# Nanobody variants against a Jeotgalibacillus PPM-type phosphatase domain-containing protein

The target was a PPM-type phosphatase domain-containing protein from Jeotgalibacillus.

Target sequence: MKKGIKLDILRIPTDFGTVVVYTDGFTDKGSKGKVFAELNGFSAFAVGHHRKRTIIRAITQLHQKLSLSQDFSQ

Starting nanobody, numbered sequentially along the chain: EVQLLESGGGLVQPGGSLRLSCAASGFTVSSSSMSWVRQAPGKGPEWVSAIIFFFDYIDYADSVKGRFTISRDNSKNTLYLQMNSLRAEDTAVYYCAKLSNRNGETKTYRGQGTLVTVSS

Folding the sequences together gives this model.
Amino acid sequence: MKKGIKLDILRIPTDFGTVVVYTDGFTDKGSKGKVFAELNGFSAFAVGHHRKRTIIRAITQLHQKLSLSQDFSQ
Amino acid sequence: EVQLLESGGGLVQPGGSLRLSCAASGFTVSSSSMSWVRQAPGKGPEWVSAIIFFFDYIDYADSVKGRFTISRDNSKNTLYLQMNSLRAEDTAVYYCAKLSNRNGETKTYRGQGTLVTVSS
């Protein structure tokens, strides 16, 4: 079997911006895959066995990074 | 103008509970992704919990999972963080945050914070 990358690109509009999501794998139901999500120079990566759930986790990690990117000077 | 005002902090003994509020104006909490972030004295900020509107998804940092609950009251345009079984390491200034997209750029808004001190 070729080491085929089934790379899909999704543009997911959210209330904090349009997230560009790249998925690799998930070739068969339940098979392992990777998700890379990016927005405004920030990125997040997740691995899982359920494409939609793994996308949600990657975007949640991206939101987490963005939430911490502001100056918290006191 | 987006504004966030945290409240409900205070001094509490270990094992105690507090509920933090984040009153929002300039946007609708029910249609927004929002988070709680905290910063302990002398340490960097730590993400605590978030609601991701697009997916109707809630997540927590491992350190607070099972003890803290994020929620919202849409009629009051307010985000909450219920904190139970408080520990000394939960001592921090707590901020709510809202991320917005302005002209293709993501901006993060937060309030001035509310201090939670857990001490015997």

All structures and binding outcomes were computational predictions, and none was measured.

1. Ser33His in CDR1 with Thr106Phe in CDR3 scored far below the starting design, which remained the working design. Ser33 had hydrogen-bonded to target Asp15, and Thr106 to target Asn40 and the Phe16 backbone. The variant could not be placed reliably. Rings may have crowded sites suited to small residues, although neither edit was tested alone.

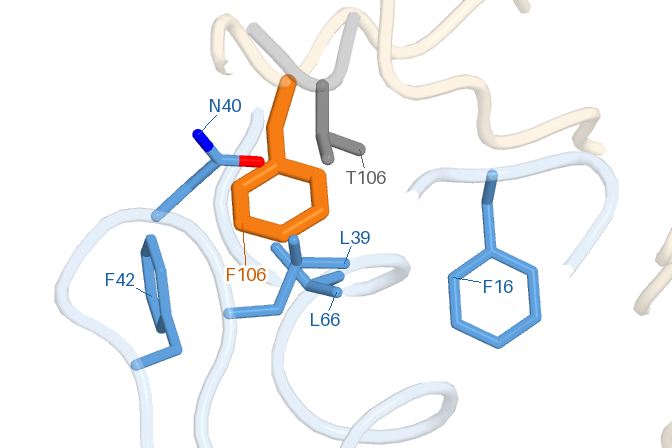
Thr106Phe, overlaid on the earlier pose, with the old side chain gray, the new one orange and target Phe16, Leu39, Asn40, Phe42 and Leu66 blue. These views use one predicted model apiece and draw its polar contacts as dashes; the text counts only contacts that most of the models share.

2. Ser35Leu in CDR1 and Leu99Ile in CDR3 together scored below the working design. Ser35 had formed a hydrogen bond with target Ser67, which a leucine side chain cannot make, while Leu99 had rested against target Phe16, His63, Leu66 and Ser67. The missing hydroxyl or isoleucine's different branching could have been responsible, but the new pose was uncertain.

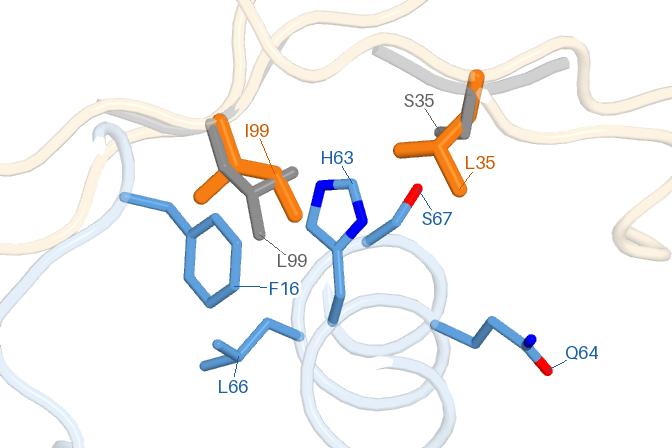
Leu99Ile and Ser35Leu with target Phe16, His63, Gln64, Leu66 and Ser67.

3. The variant carrying Ser33Ala and, in CDR2, Tyr57Phe scored below the working design. Each edit removed a hydroxyl: Ser33 had used its own to bond to target Asp15, whereas Tyr57 had lain against target Ile56 and Thr60. Loss of the serine bond was a plausible cause, with no dependable structure to confirm it.

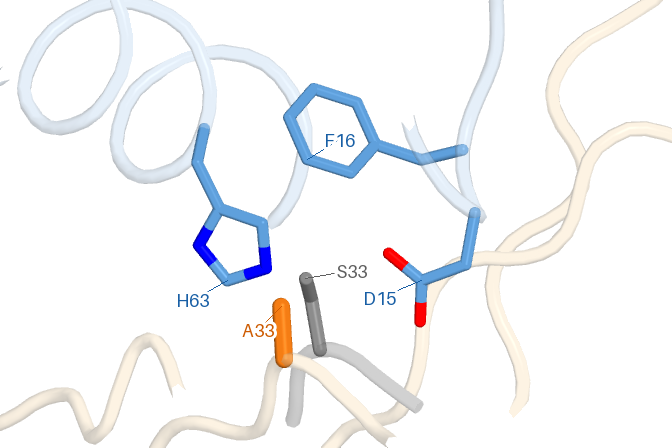
Ser33Ala with target Asp15, Phe16 and His63.

4. Leu99Lys and Ser100Met, adjacent in CDR3, scored far below the working design. Ser100 had only grazed target Asp15 and Phe16, but Leu99 had sat between target Phe16 and the helix bearing His63 and Leu66. A charge in that largely nonpolar site was probably costly, though the edits were not separated and no reliable pose emerged.

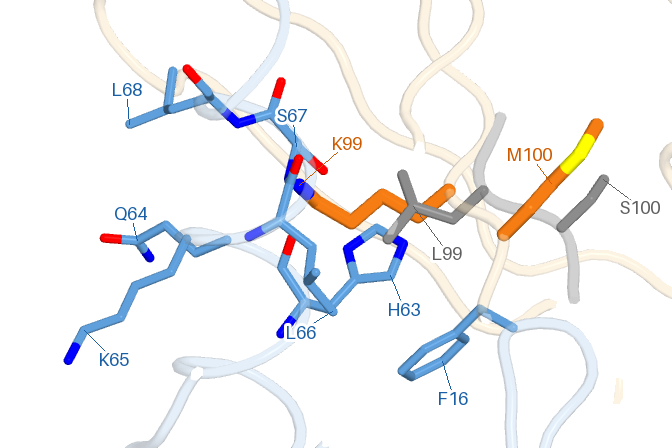
Leu99Lys and Ser100Met, overlaid on the earlier pose, with target Phe16 and His63 through Leu68.

5. Phe53Val in CDR2 with Thr106Val in CDR3 scored far above the working design, and both edits were carried forward. Val53 settled against target Asp15, which Phe53 had scarcely reached. Val106 gave up threonine's hydrogen bonds but packed against target Leu39, Asn40 and Leu66, suggesting that a nonpolar group of similar size suited this patch. Binder Asn101 gained a hydrogen bond to the target Phe16 backbone, while Lys98 lost its salt bridge to target Asp15 and Leu99 its contact with target Ser67. The gain could not be assigned to either edit alone.

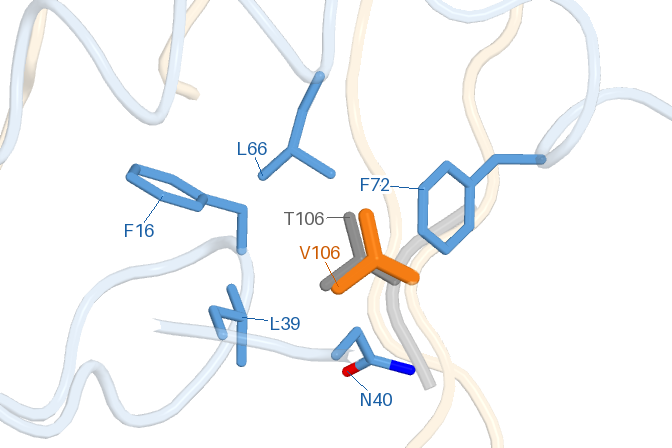
Thr106Val with target Phe16, Leu39, Asn40, Leu66 and Phe72.

6. Leu99Pro in CDR3 scored above the working design and was retained. Proline kept leucine's contacts with target His63 and Leu66, left Phe16 and reached Ser67. Binder Asn101 also lost its hydrogen bond and packing with target Phe16. The compact ring may have fitted the helix surface better, or restrained the loop enough to outweigh these losses.

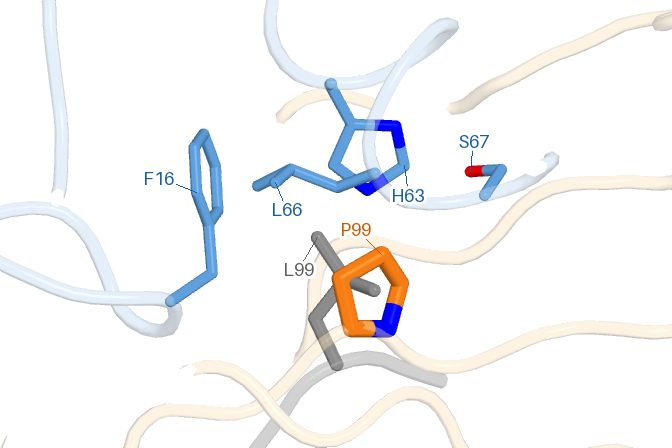
Leu99Pro with target Phe16, His63, Leu66 and Ser67.

7. With Ala97Glu and Lys107Arg in CDR3, the variant scored far below the working design. Glu97 added a hydrogen bond to target Ser67, which alanine had simply touched, and residue 107 remained at the fringe of target Gln70. However, binder Pro99 and Thr108 lost packing with target Ser67, as did Val37 with target Leu68. The longer, charged glutamate may have displaced its neighbors from the helix.

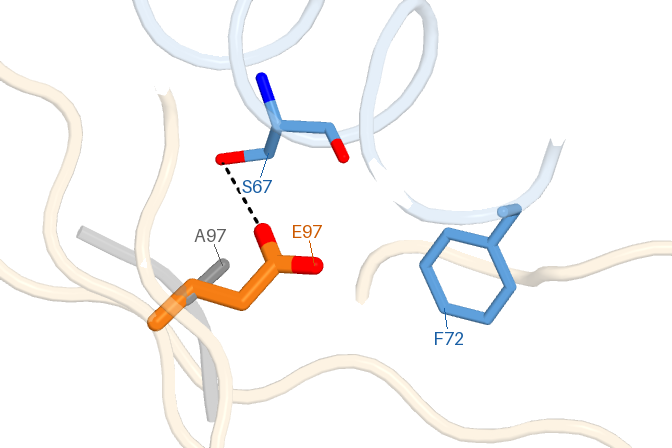
Ala97Glu with target Ser67 and Phe72.

8. Ile52Asn in CDR2 plus Thr108Gln in CDR3 scored far below the working design. Ile52 had offered a nonpolar surface to target His63, and Thr108 had touched target Ser67 and hydrogen-bonded to Gln70 and the Leu66 backbone. The variant's placement was unresolved, so added polarity at 52 and added length at 108 both remained possible causes.

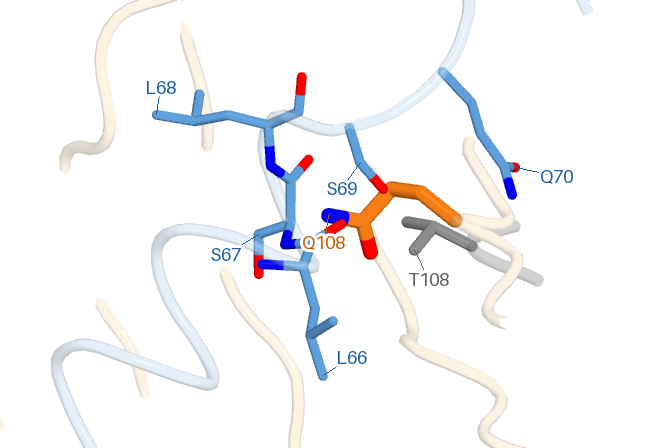
Thr108Gln, overlaid on the earlier pose, with target Leu66 through Gln70.

9. Combining Ala50Thr in CDR2 with Pro99Phe gave a score far below that of the working design. Thr50 met target His63 more fully than alanine had, and Phe99 kept proline's partners. Binder Ile52 and Arg110 gained contacts with target Phe16 and Gln70, respectively. Yet Ser33 parted from target His63, and Thr108 lost its bond to target Leu66 and its packing with Ser67, suggesting that extra bulk disturbed the surrounding fit.

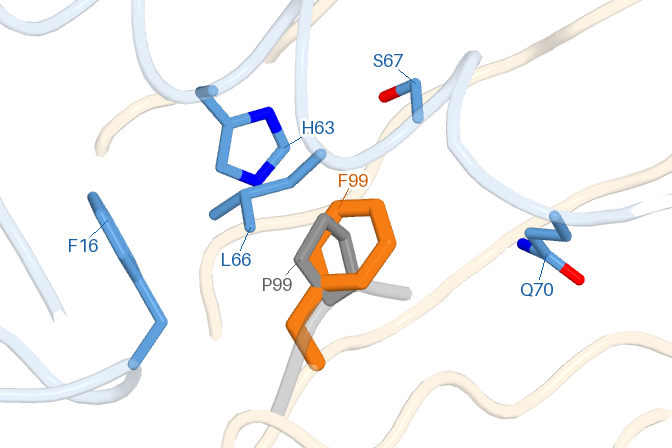
Pro99Phe with target Phe16, His63, Leu66, Ser67 and Gln70.

10. Ser33Gly in CDR1 and Phe55His in CDR2 scored far below the working design. Glycine preserved the backbone hydrogen bond to target Asp15 but lost the side-chain bond and the packing with Phe16 and His63. Phe55 had covered target Ile12, Ile56 and Ile59, whereas the more polar histidine reached only Ile56. Binder Pro45, Val53 and Phe54 also lost contacts. Either edit could have loosened the interface.

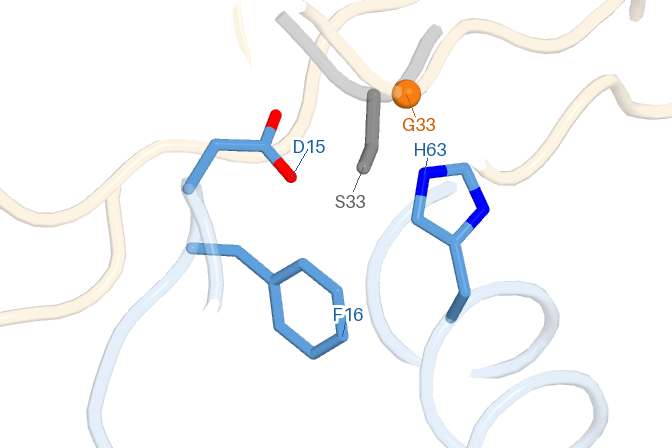
Ser33Gly with target Asp15, Phe16 and His63.

11. Val53Ala in CDR2, paired with Tyr109Arg in CDR3, scored below the working design. The shorter alanine only brushed target Asp15, against which valine had packed, and this may have explained the decline. Neither residue at 109 touched the target consistently, although an indirect effect on the loop remained possible.

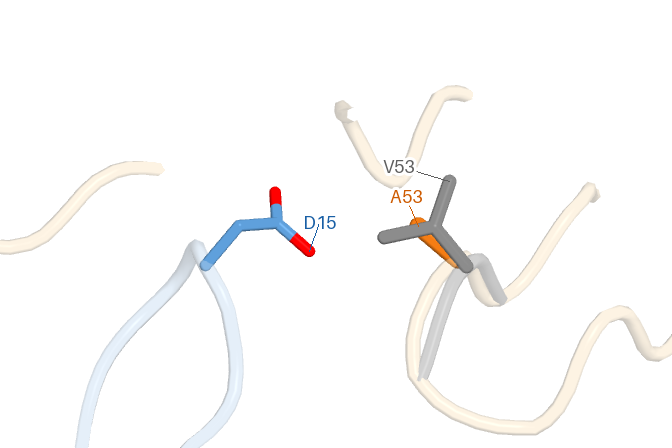
Val53Ala with target Asp15.

12. Ala97Pro, at the base of CDR3, scored below the working design. Proline retained alanine's contact with target Ser67 and added Phe72, so the contacts did not explain the result. Its backbone restriction may have been unfavorable at this position.

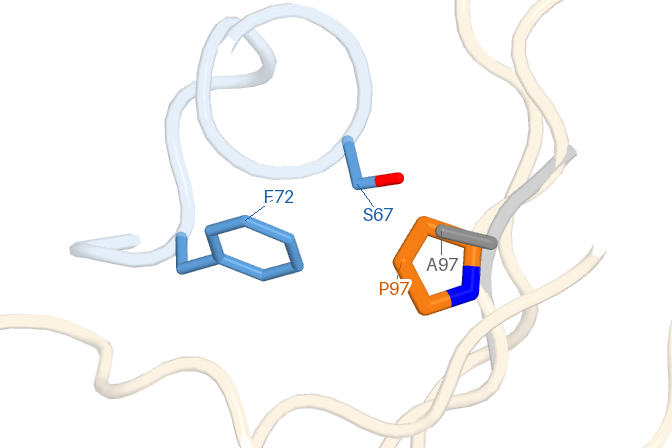
Ala97Pro with target Ser67 and Phe72.

13. The CDR2 edit Tyr57Met scored far below the working design. Tyrosine had spanned target Ile56 and Thr60, a helical turn apart, but methionine touched only Ile56. Binder Asp59 took up contact with target Thr60, and Val53 lost its packing with target Asp15. A flexible chain was apparently a poor substitute for the broad ring.

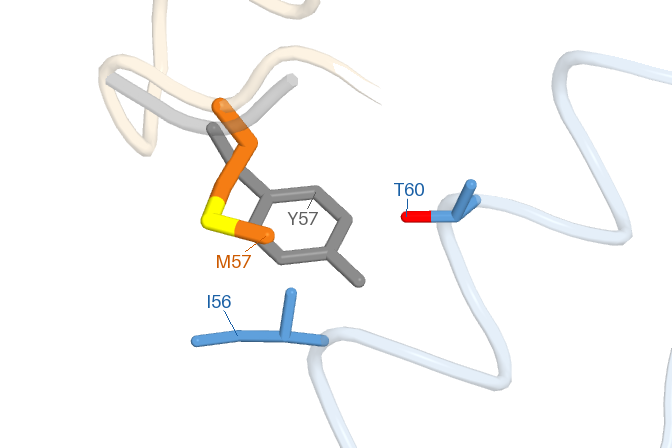
Tyr57Met with target Ile56 and Thr60.

14. On its own, Ser33Arg in CDR1 scored far below the working design. Serine had fitted among target Asp15, Phe16 and His63. Although arginine could in principle pair with the aspartate, no trustworthy pose was obtained. Together with the histidine, alanine and glycine variants, this suggested a preference for a small hydrogen-bonding side chain.

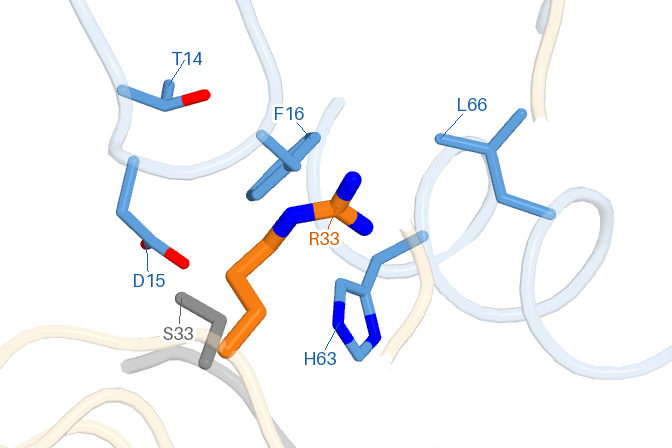
Ser33Arg, overlaid on the earlier pose, with target Thr14, Asp15, Phe16, His63 and Leu66.

15. Ser31Gly in CDR1 scored about level with the working design and was not adopted. Both residues made only marginal contact with target Asp15, so this side chain probably contributed little.

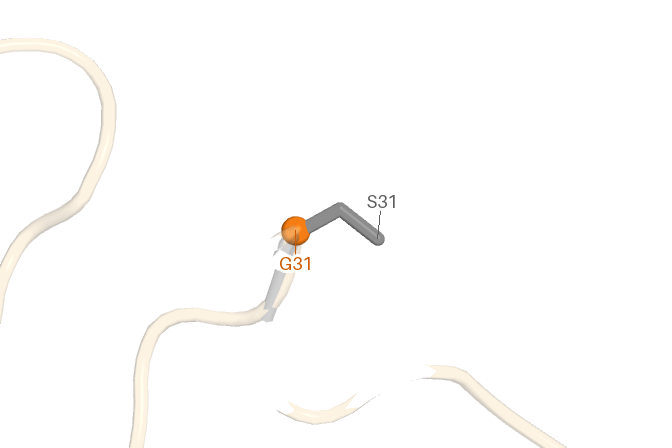
Ser31Gly, with no target residue near enough to be drawn.

16. Pro99Trp with Lys107Arg, both in CDR3, scored far below the working design. Pro99 had nestled against target His63, Leu66 and Ser67, while Lys107 had merely skimmed target Gln70. The complex could not be modelled with confidence. Crowding by tryptophan would agree with the phenylalanine variant, but Lys107Arg was never tested alone.

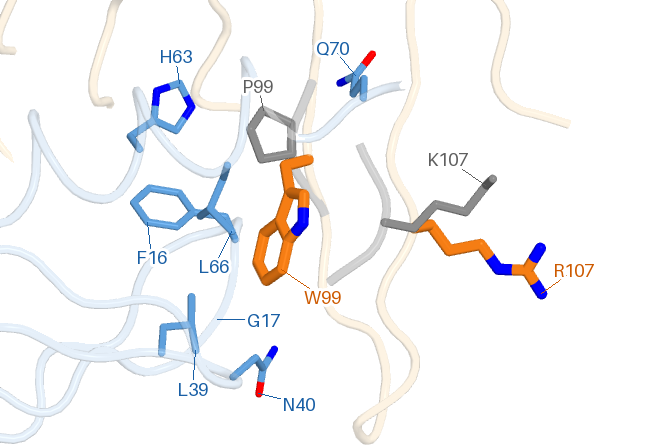
Pro99Trp and Lys107Arg with target residues including Phe16, Asn40, His63, Leu66 and Gln70.

17. Tyr57Arg in CDR2 scored below the working design. Like methionine, arginine kept contact with target Ile56 and left target Thr60 to binder Asp59, again suggesting a preference for tyrosine's shape. The contacts did not clearly explain the smaller penalty, although binder Val53 kept its packing this time.

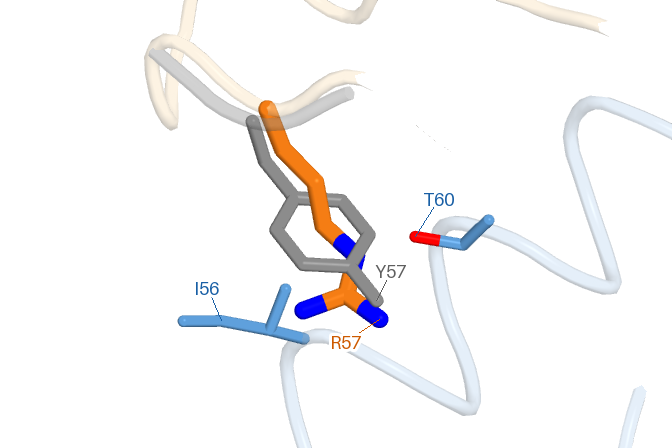
Tyr57Arg with target Ile56 and Thr60.

The best design overall was variant 6, carrying Phe53Val, Leu99Pro and Thr106Val. It scored far above the starting design, and its interface was predicted with confidence.

Final sequence: EVQLLESGGGLVQPGGSLRLSCAASGFTVSSSSMSWVRQAPGKGPEWVSAIIVFFDYIDYADSVKGRFTISRDNSKNTLYLQMNSLRAEDTAVYYCAKPSNRNGEVKTYRGQGTLVTVSS

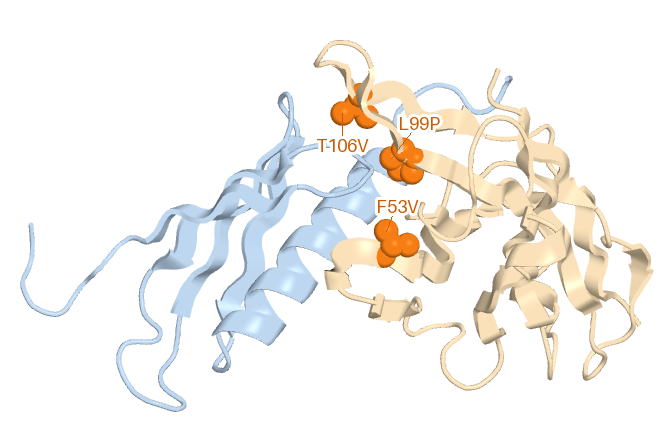
The final complex, with the target pale blue, the binder pale orange and the side chains of Val53, Pro99 and Val106 as orange spheres.

The predictions favored a binder with aromatic residues over the target's nonpolar surfaces: Phe54 on target Ile12 and Pro13, Phe55 on target Ile12, Ile56 and Ile59, and Tyr57 across target Ile56 and Thr60. Framework residues Val37, Pro45, Trp47 and Tyr95 covered target Leu68 and Phe72, and Arg110 bonded to the nearby target backbone, but these positions and Phe54 were not varied.

Elsewhere, the predictions favored compact side chains. Small hydroxyl-bearing residues at binder positions 33, 35 and 108 bonded to target Asp15, Ser67 and the Leu66 backbone, respectively. Alanine at 97 and proline at 99 suited the target helix, and valines at 53 and 106 were favored as a pair. The predictions argued against bulk or charge at 33, 97 and 99 and flexible chains at 57, although much of the evidence at 97 and 99 came from paired edits. They also disfavored contacts gained at the expense of neighboring ones.